# Designing a nanobody against a DUF86 protein

Our target is the DUF86 domain-containing protein from Cloacibacillus porcorum: MFSTEKRNQSVIKQILSFCSQIEEARRHFNFDAEMFRSCSTYSNAVSFCIFQIGELANGLSEEFRSTHGDIPWHQVRGMRNIIAHQYGTTDIDRLWNVATTDIPMLKNFCEKIINA

Our starting nanobody, numbered sequentially along the chain, is: QVQLVESGGRLVQTGGSLRLSCAASGDTSSALFVGWFRQAPGKEREFVAAISVRGGTTYYADSVAGRFTISRDNAKNTVALQMNSLKPEDTAIYYCAAIDPKSKAFTISYWGQGTQVTVSS

Modelled complex:
Amino acid sequence: MFSTEKRNQSVIKQILSFCSQIEEARRHFNFDAEMFRSCSTYSNAVSFCIFQIGELANGLSEEFRSTHGDIPWHQVRGMRNIIAHQYGTTDIDRLWNVATTDIPMLKNFCEKIINA
Amino acid sequence: QVQLVESGGRLVQTGGSLRLSCAASGDTSSALFVGWFRQAPGKEREFVAAISVRGGTTYYADSVAGRFTISRDNAKNTVALQMNSLKPEDTAIYYCAAIDPKSKAFTISYWGQGTQVTVSS
Repeated sequence: MFSTEKRNQSVIKQILSFCSQIEEARRHFNFDAEMFRSCSTYSNAVSFCIFQIGELANGLSEEFRSTHGDIPWHQVRGMRNIIAHQYGTTDIDRLWNVATTDIPMLKNFCEKIINA
Repeated sequence: QVQLVESGGRLVQTGGSLRLSCAASGDTSSALFVGWFRQAPGKEREFVAAISVRGGTTYYADSVAGRFTISRDNAKNTVALQMNSLKPEDTAIYYCAAIDPKSKAFTISYWGQGTQVTVSS
């Protein structure tokens, strides 16, 4: 039987890829918080990556989430809801905080899973 | 509501050791996902280490792996960061941070005030 683990590993690699794309975008714009607020191309690219991370986490099997239950996967899925359910103007400061703190931490979690 | 208070930051010499502590209080403090971040002058805040809610799994940035150890004392509601083989590059304000388990999204809900660590050559 092909392991559900291979499918879950593929999802984790894709999440890691989007975390890395956020890091690449931040580096491209010189880690500039004011540029993030003023350049919609930058903030939209990061928002898309965060949305995709949330969508991808939704595809992890229940067994995988149980096995790695110390990571709050339901909250990782919820990152999509921050982007998708906003009324009116996107909270740019919240997005910046997620991109600069939560995403680096999640990236490390994913790296640990892949290299285990 | 959860409050985080860091302590233990001070001046140490290169190669020295230091232990930081983060005391958590509040209704859900024992269930928090806790991490350490640091910010050096003129640089952005960066991830250092994290420990899971149940204290079984630890995570480390590559820059500190093998030198720093994060641990949790559930009886005291504290999280510690043991820092060994310190380098001048470790000089920063260190912040304790936590994700509320009741939050709907993976976002840091609480930050401490920070504690200064200075590593001299």

Every structure and outcome here is a computed prediction, and none has been measured in the lab.

## Phenylalanine 106 to isoleucine and threonine 107 to isoleucine

We begin with two isoleucines in the binder's CDR3 loop. One replaces Phe106, which nestles among the target's Pro72, Gln75, Val76, Met79, Asp102, Met105, Leu106 and Phe109 and shares a backbone hydrogen bond with Gln75. The other replaces Thr107, which rests on target Val98.

If this pair is tested, it should come out behind the baseline, our best design so far, which for now is the starting nanobody. Ile106 touches only target Met79, Ile82 and Val98, while Ile107 meets Met79 and Asp102. Leaving the ring's pocket probably hurts, though the two swaps aren't separated here.

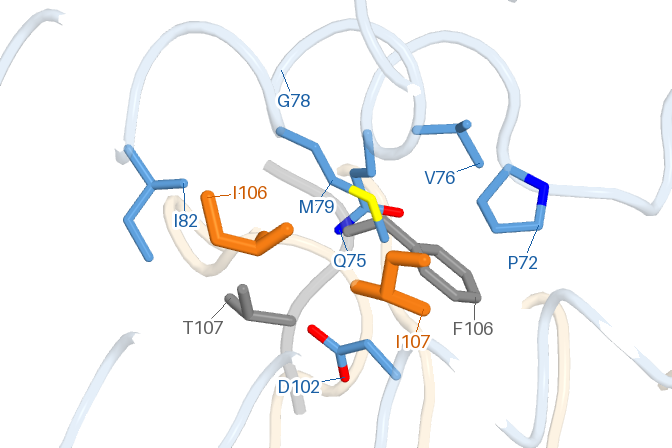
Phenylalanine 106 and threonine 107 to isoleucine, with old side chains gray, new ones orange, and target residues including Gln75, Met79 and Ile82 blue. Throughout, dashed lines are the polar contacts of just the one model drawn; a bond that most other predictions lack is treated as absent in the text.

## Proline 101 to leucine and phenylalanine 106 to lysine

Next, lysine replaces the binder's Phe106 in that same pocket, and leucine replaces its Pro101, which just grazes target His74 and Gln75.

Here's the takeaway: predicted binding deteriorates sharply. The nanobody can't be placed reliably, so we have no new contacts to read. Burying a charge among greasy side chains is a plausible cause, but the leucine may contribute.

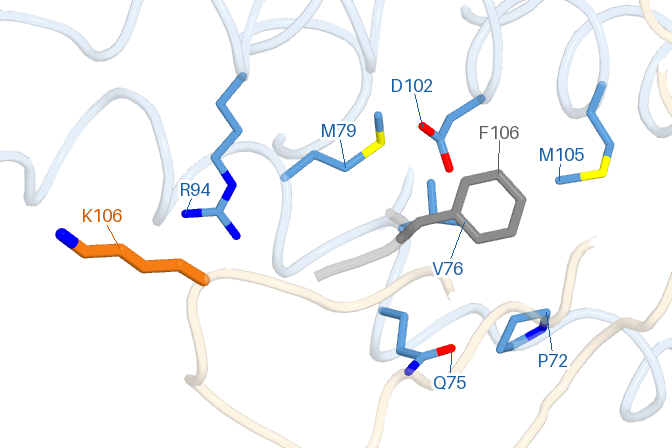
Phenylalanine 106 to lysine, laid onto the earlier pose beside target Pro72, Val76, Met79 and Met105.

## Isoleucine 99 to tyrosine

The binder's Ile99, early in CDR3, leans on target Met105. It is tyrosine that we evaluate here, and the result is predicted to be a far looser binder than the baseline. No dependable pose emerges. Perhaps the longer, rigid side chain fits poorly where a compact one sat.

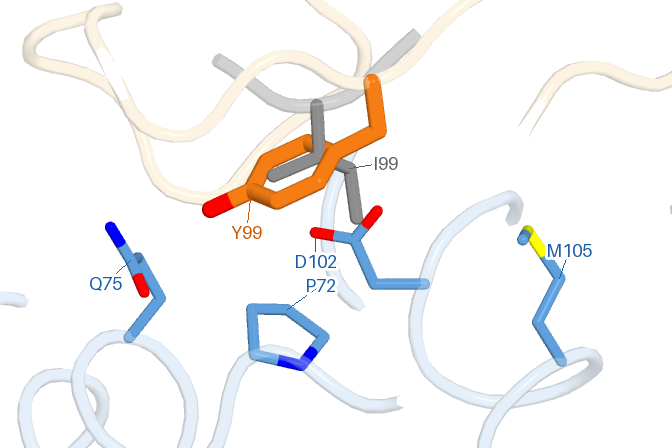
Isoleucine 99 to tyrosine, with target Pro72, Gln75, Asp102 and Met105.

## Phenylalanine 33 to leucine and lysine 104 to glutamate

In the binder's CDR1, Phe33 lies against target Pro72 and Phe109. It becomes leucine, while binder Lys104, which brushes target His74, Gln75 and Gly78, becomes glutamate.

In summary, this is a large predicted setback. Leu33 still reaches target Phe109 but loses Pro72, and Glu104 stays at the fringe. The missing ring may be responsible, although we can't rule out the charge reversal.

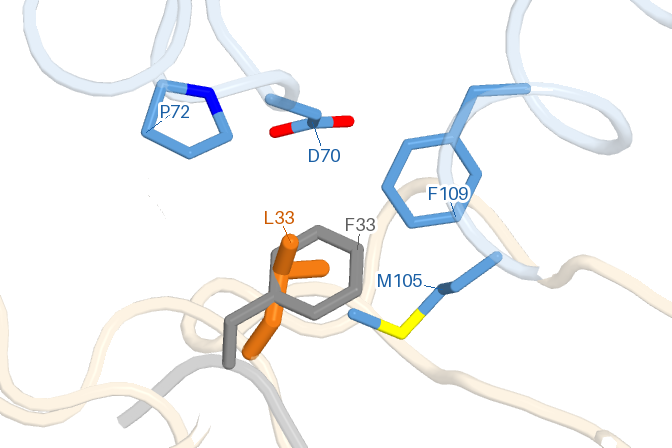
Phenylalanine 33 to leucine, with target Asp70, Pro72, Met105 and Phe109.

## Phenylalanine 33 to threonine

Now the binder's Phe33 changes alone, trading its ring against target Pro72 and Phe109 for threonine.

The computed binding call is a heavy loss, with no trustworthy placement on the target. A small, polar side chain probably can't span those two target rings as phenylalanine does.

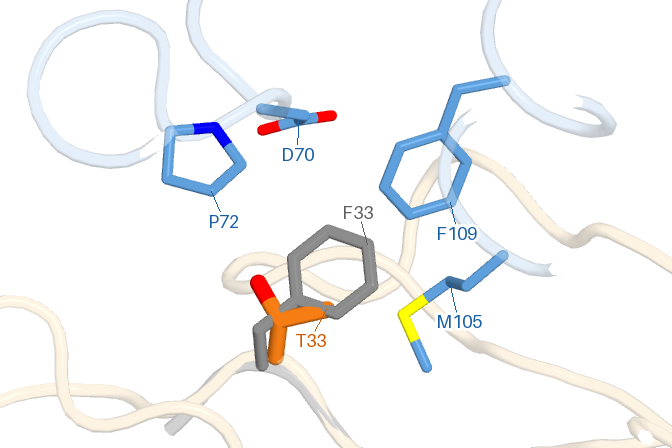
Phenylalanine 33 to threonine, near target Asp70, Pro72 and Phe109.

## Proline 101 to serine

This trial puts serine in place of the binder's Pro101, at the edge of target His74 and Gln75.

If this swap is tested, it should come out ahead of the baseline, so we carry Ser101 forward. The serine itself still only skims those residues. Elsewhere, binder Leu32 now meets target Pro72, and binder Ser52 hydrogen-bonds to target Asp70. Proline constrains the backbone, so a small, more flexible replacement may let the loops settle better.

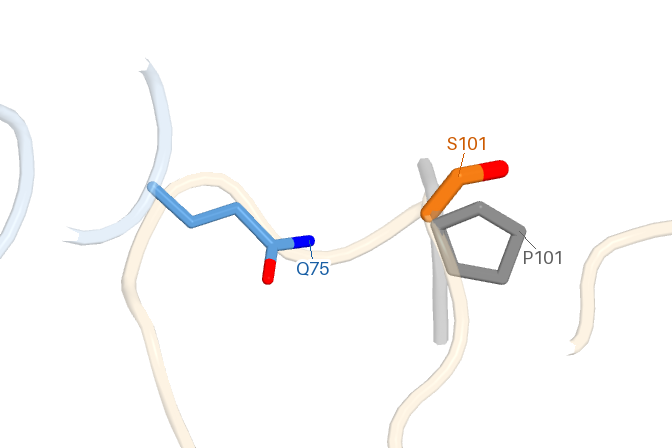
Proline 101 to serine, beside target Gln75.

## Isoleucine 99 to tyrosine, with Ser101 in place

On the new baseline, tyrosine again replaces the binder's Ile99, which still touches target Met105.

The takeaway is that binding is expected to deteriorate badly. This time we do get a pose: Tyr99 keeps Met105 and adds a hydrogen bond to target Asp102. Binder Ala50 also reaches Met105, and the Ser101 backbone bonds to target Gln75. These gains don't explain the result, but tyrosine fares poorly in both backgrounds.

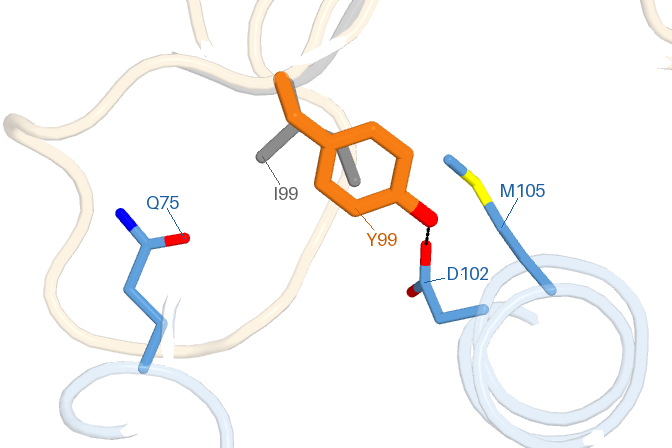
Isoleucine 99 to tyrosine, with target Gln75, Asp102 and Met105.

## Serine 101 to histidine and lysine 104 to threonine

The binder's Ser101 and Lys104 both make glancing contact with target His74 and Gln75, and Lys104 also with Gly78. We evaluate histidine at 101 with threonine at 104, and the model gives a much looser binder than the baseline.

Its position on the target is uncertain. Histidine may crowd the loop, or the lysine may matter more than its light contacts suggest.

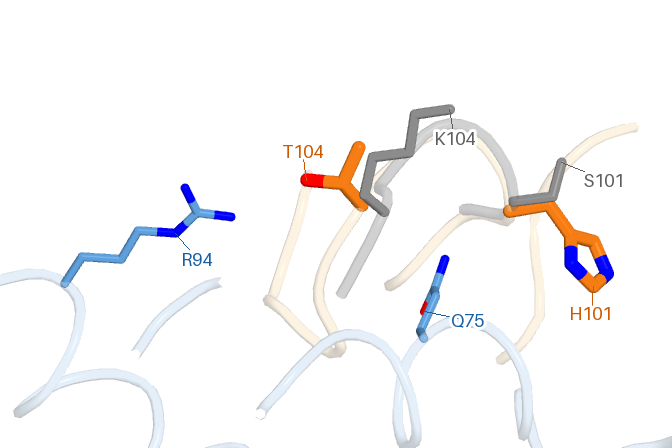
Serine 101 to histidine and lysine 104 to threonine, with target Gln75 and Arg94.

## Phenylalanine 106 to isoleucine

Here isoleucine, with no accompanying swap, replaces the binder's Phe106 in the target pocket around Val76, Met79 and Leu106.

The summary is a major setback in predicted binding, and no convincing complex forms. Being hydrophobic is apparently not enough. The pocket seems to prefer the reach and flat face of a ring to a short, branched side chain.

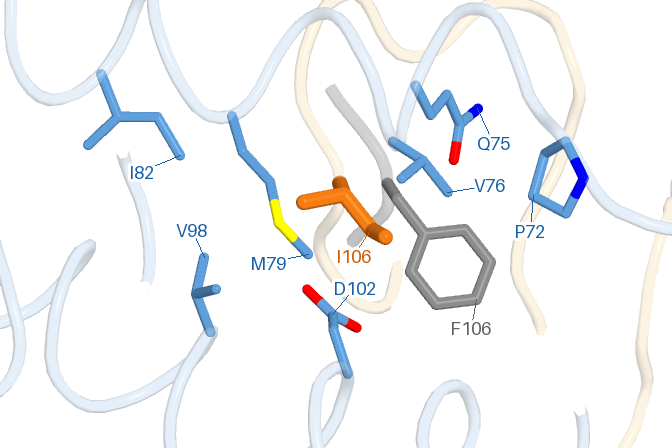
Phenylalanine 106 to isoleucine, with target Pro72, Val76, Met79 and Ile82.

## Leucine 32 to isoleucine and serine 103 to asparagine

The binder's Leu32, resting on target Pro72, becomes isoleucine. Its Ser103, whose backbone hydrogen-bonds to target Gln75, becomes asparagine.

The predicted binding call is a gain, and both swaps join Ser101 in the baseline. Each new residue keeps its predecessor's contact. The binder's Ser101 gains a backbone bond to Gln75, and its Thr107 takes over from Phe106 in touching target Asp102. That suggests a subtle reseating of CDR3, for which neither swap can take sole credit.

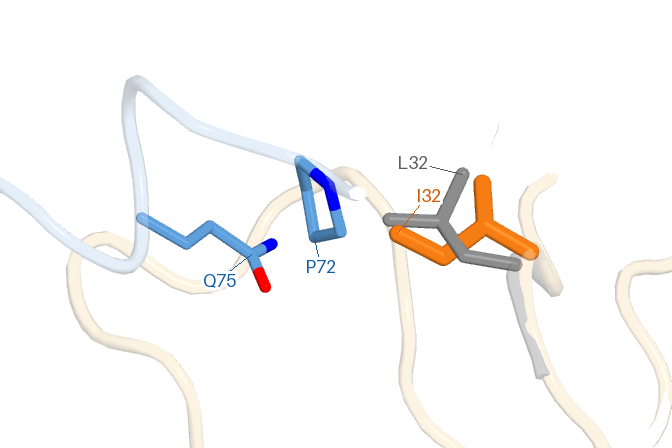
Leucine 32 to isoleucine, with target Pro72 and Gln75.

## Tyrosine 59 to valine and alanine 105 to serine

In CDR2, the binder's Tyr59 lies against target Phe109 and Lys112, and in CDR3 its Ala105 touches target Ile82. They become valine and serine, respectively.

If tested, this pair should fall behind the baseline. Val59 keeps both partners and adds target Asn108, while Ser105 keeps Ile82 and bonds to the backbone of target Gly78. However, the binder's Phe37, Tyr60 and Phe106 lose their respective contacts with target Met105, Asn108 and Phe109. The local gains may come at the expense of the wider fit.

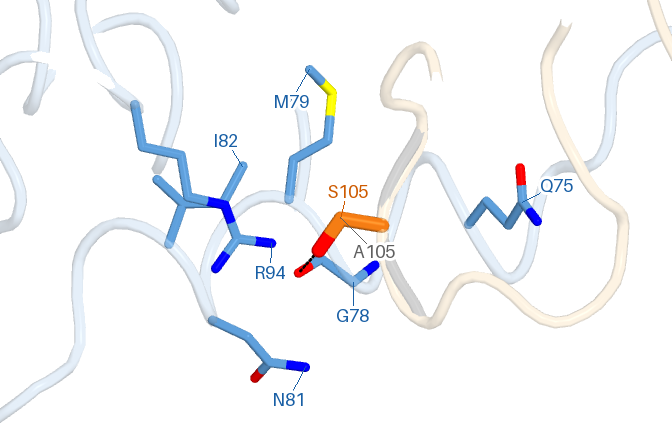
Alanine 105 to serine, near target Gly78, Met79 and Ile82.

## Phenylalanine 33 to proline

The binder's Phe33, which now touches target Asp70 as well as Pro72 and Phe109, becomes proline.

Our takeaway is that modelled binding deteriorates steeply, leaving no reliable pose. As with leucine and threonine, losing the ring is the likely problem, and proline may also distort CDR1.

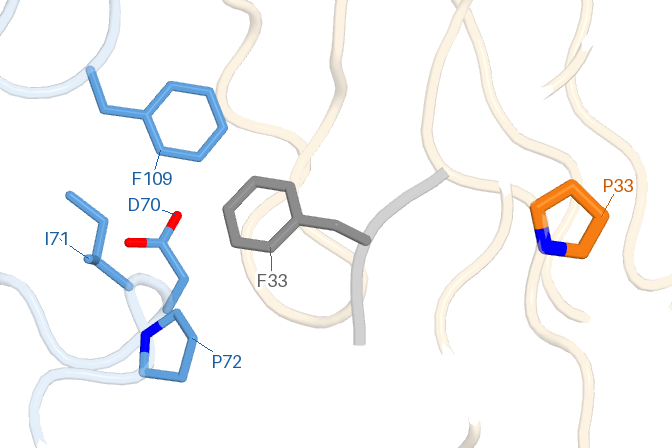
Phenylalanine 33 to proline, laid onto the earlier pose beside target Asp70, Ile71, Pro72 and Phe109.

## Serine 101 to glutamine and threonine 107 to aspartate

The binder's Ser101 bonds through its backbone to target Gln75, and its Thr107 sits against target Asp102. It is glutamine at 101 with aspartate at 107 that we evaluate, and we expect a far looser binder than the baseline.

Gln101 keeps its bond, and Asp107 makes a salt bridge to target Arg94 and a backbone bond to Asp102. Meanwhile, binder Phe37 and Ile108 lose target Met105, and binder Ala50 loses target Phe109. Lost packing, or an acid so near Asp102, may outweigh the salt bridge, and the glutamine could also play a part.

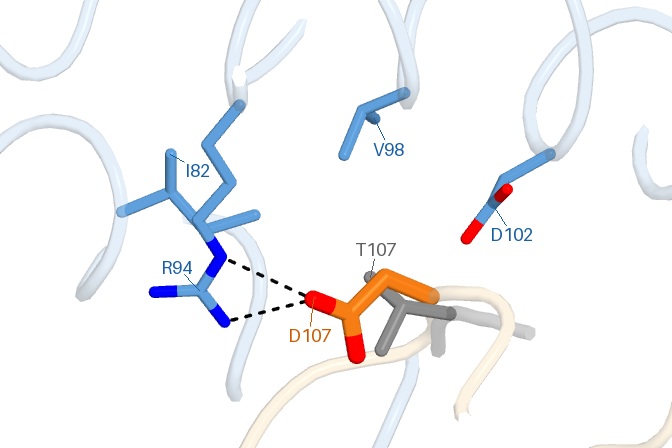
Threonine 107 to aspartate, with target Ile82, Arg94, Val98 and Asp102.

## Phenylalanine 106 to leucine

Leucine now replaces the binder's Phe106, which in this baseline touches target Pro72, Gln75, Val76, Met79, Met105, Leu106 and Phe109.

In summary, the prediction is a setback. Leu106 stays in the pocket and keeps the backbone bond to Gln75, but no longer reaches target Pro72, Met105 or Phe109. It seems to fill only part of the ring's space.

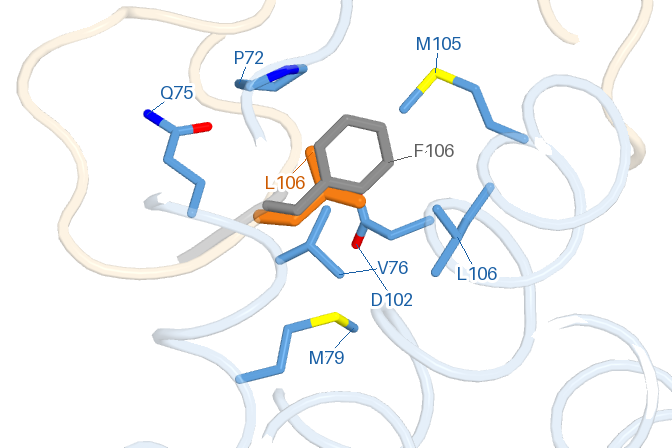
Phenylalanine 106 to leucine, among target Pro72, Gln75, Val76, Met79 and Leu106.

## Asparagine 103 to aspartate

The binder's Asn103, with its backbone bond to target Gln75, becomes aspartate, similar in shape but negatively charged.

The computed binding call is a loss. The backbone bond survives, binder Phe106 regains target Asp102, and binder Thr107 trades packing against that aspartate for a hydrogen bond. The binder's Ala50 and Ile108 lose target Phe109 and Met105, respectively. The charge may shift the loop, but the contacts at 103 itself offer no explanation.

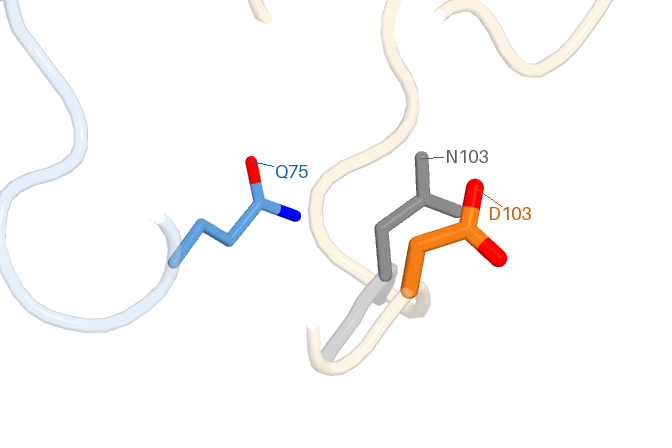
Asparagine 103 to aspartate, beside target Gln75.

## Phenylalanine 106 to histidine

This trial swaps one ring for another, putting histidine where the binder's Phe106 meets target Val76, Met79, Leu106 and their neighbors.

If it is tested, it should come out far behind the baseline. The model finds no settled way to place it. A smaller, more polar ring probably suits this largely hydrophobic pocket poorly.

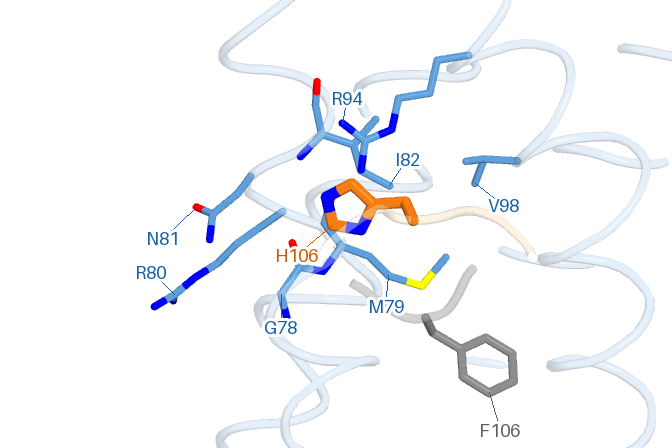
Phenylalanine 106 to histidine, laid onto the earlier pose with target Gly78, Met79, Ile82 and Val98.

## Leucine 32 to isoleucine, proline 101 to serine and serine 103 to asparagine

The best design overall carries these three swaps. It is predicted to bind far better than the starting nanobody, with a confidently modelled interface.

Its sequence is: QVQLVESGGRLVQTGGSLRLSCAASGDTSSAIFVGWFRQAPGKEREFVAAISVRGGTTYYADSVAGRFTISRDNAKNTVALQMNSLKPEDTAIYYCAAIDSKNKAFTISYWGQGTQVTVSS

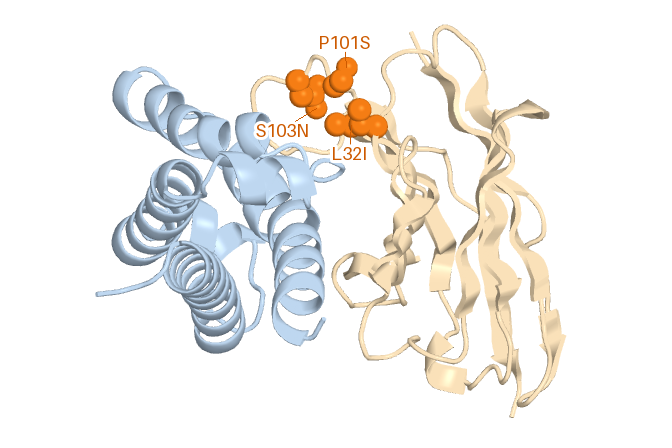
The whole final complex, with the target pale blue, the binder pale orange, and the changed side chains Ile32, Ser101 and Asn103 as orange spheres.

So what does this target want? The predictions favor phenylalanine at two binder positions: 106, in the pocket lined by target Val76, Met79 and Leu106, and 33, across target Pro72 and Phe109. They also prefer isoleucine to tyrosine at binder position 99, against target Met105. The binder's Phe37, Phe47 and Tyr59 extend this packing along the target helix, though only Tyr59 is varied, and only in a pair.

Around that core, the favored design holds target Gln75 through the CDR3 backbone and target Asp70 through binder Ser52 and Thr57. Its predicted gains come from modest swaps at the rim: serine at 101, and isoleucine at 32 together with asparagine at 103.

The predictions argue against smaller, polar or charged replacements for either key phenylalanine, and against aspartate at 103. Larger residues at 101 and swaps at 104 or 107 also fare poorly, but only ever appear alongside other changes. And they give no reason to chase an extra hydrogen bond or salt bridge at the cost of packing against the target's Met105 and Phe109.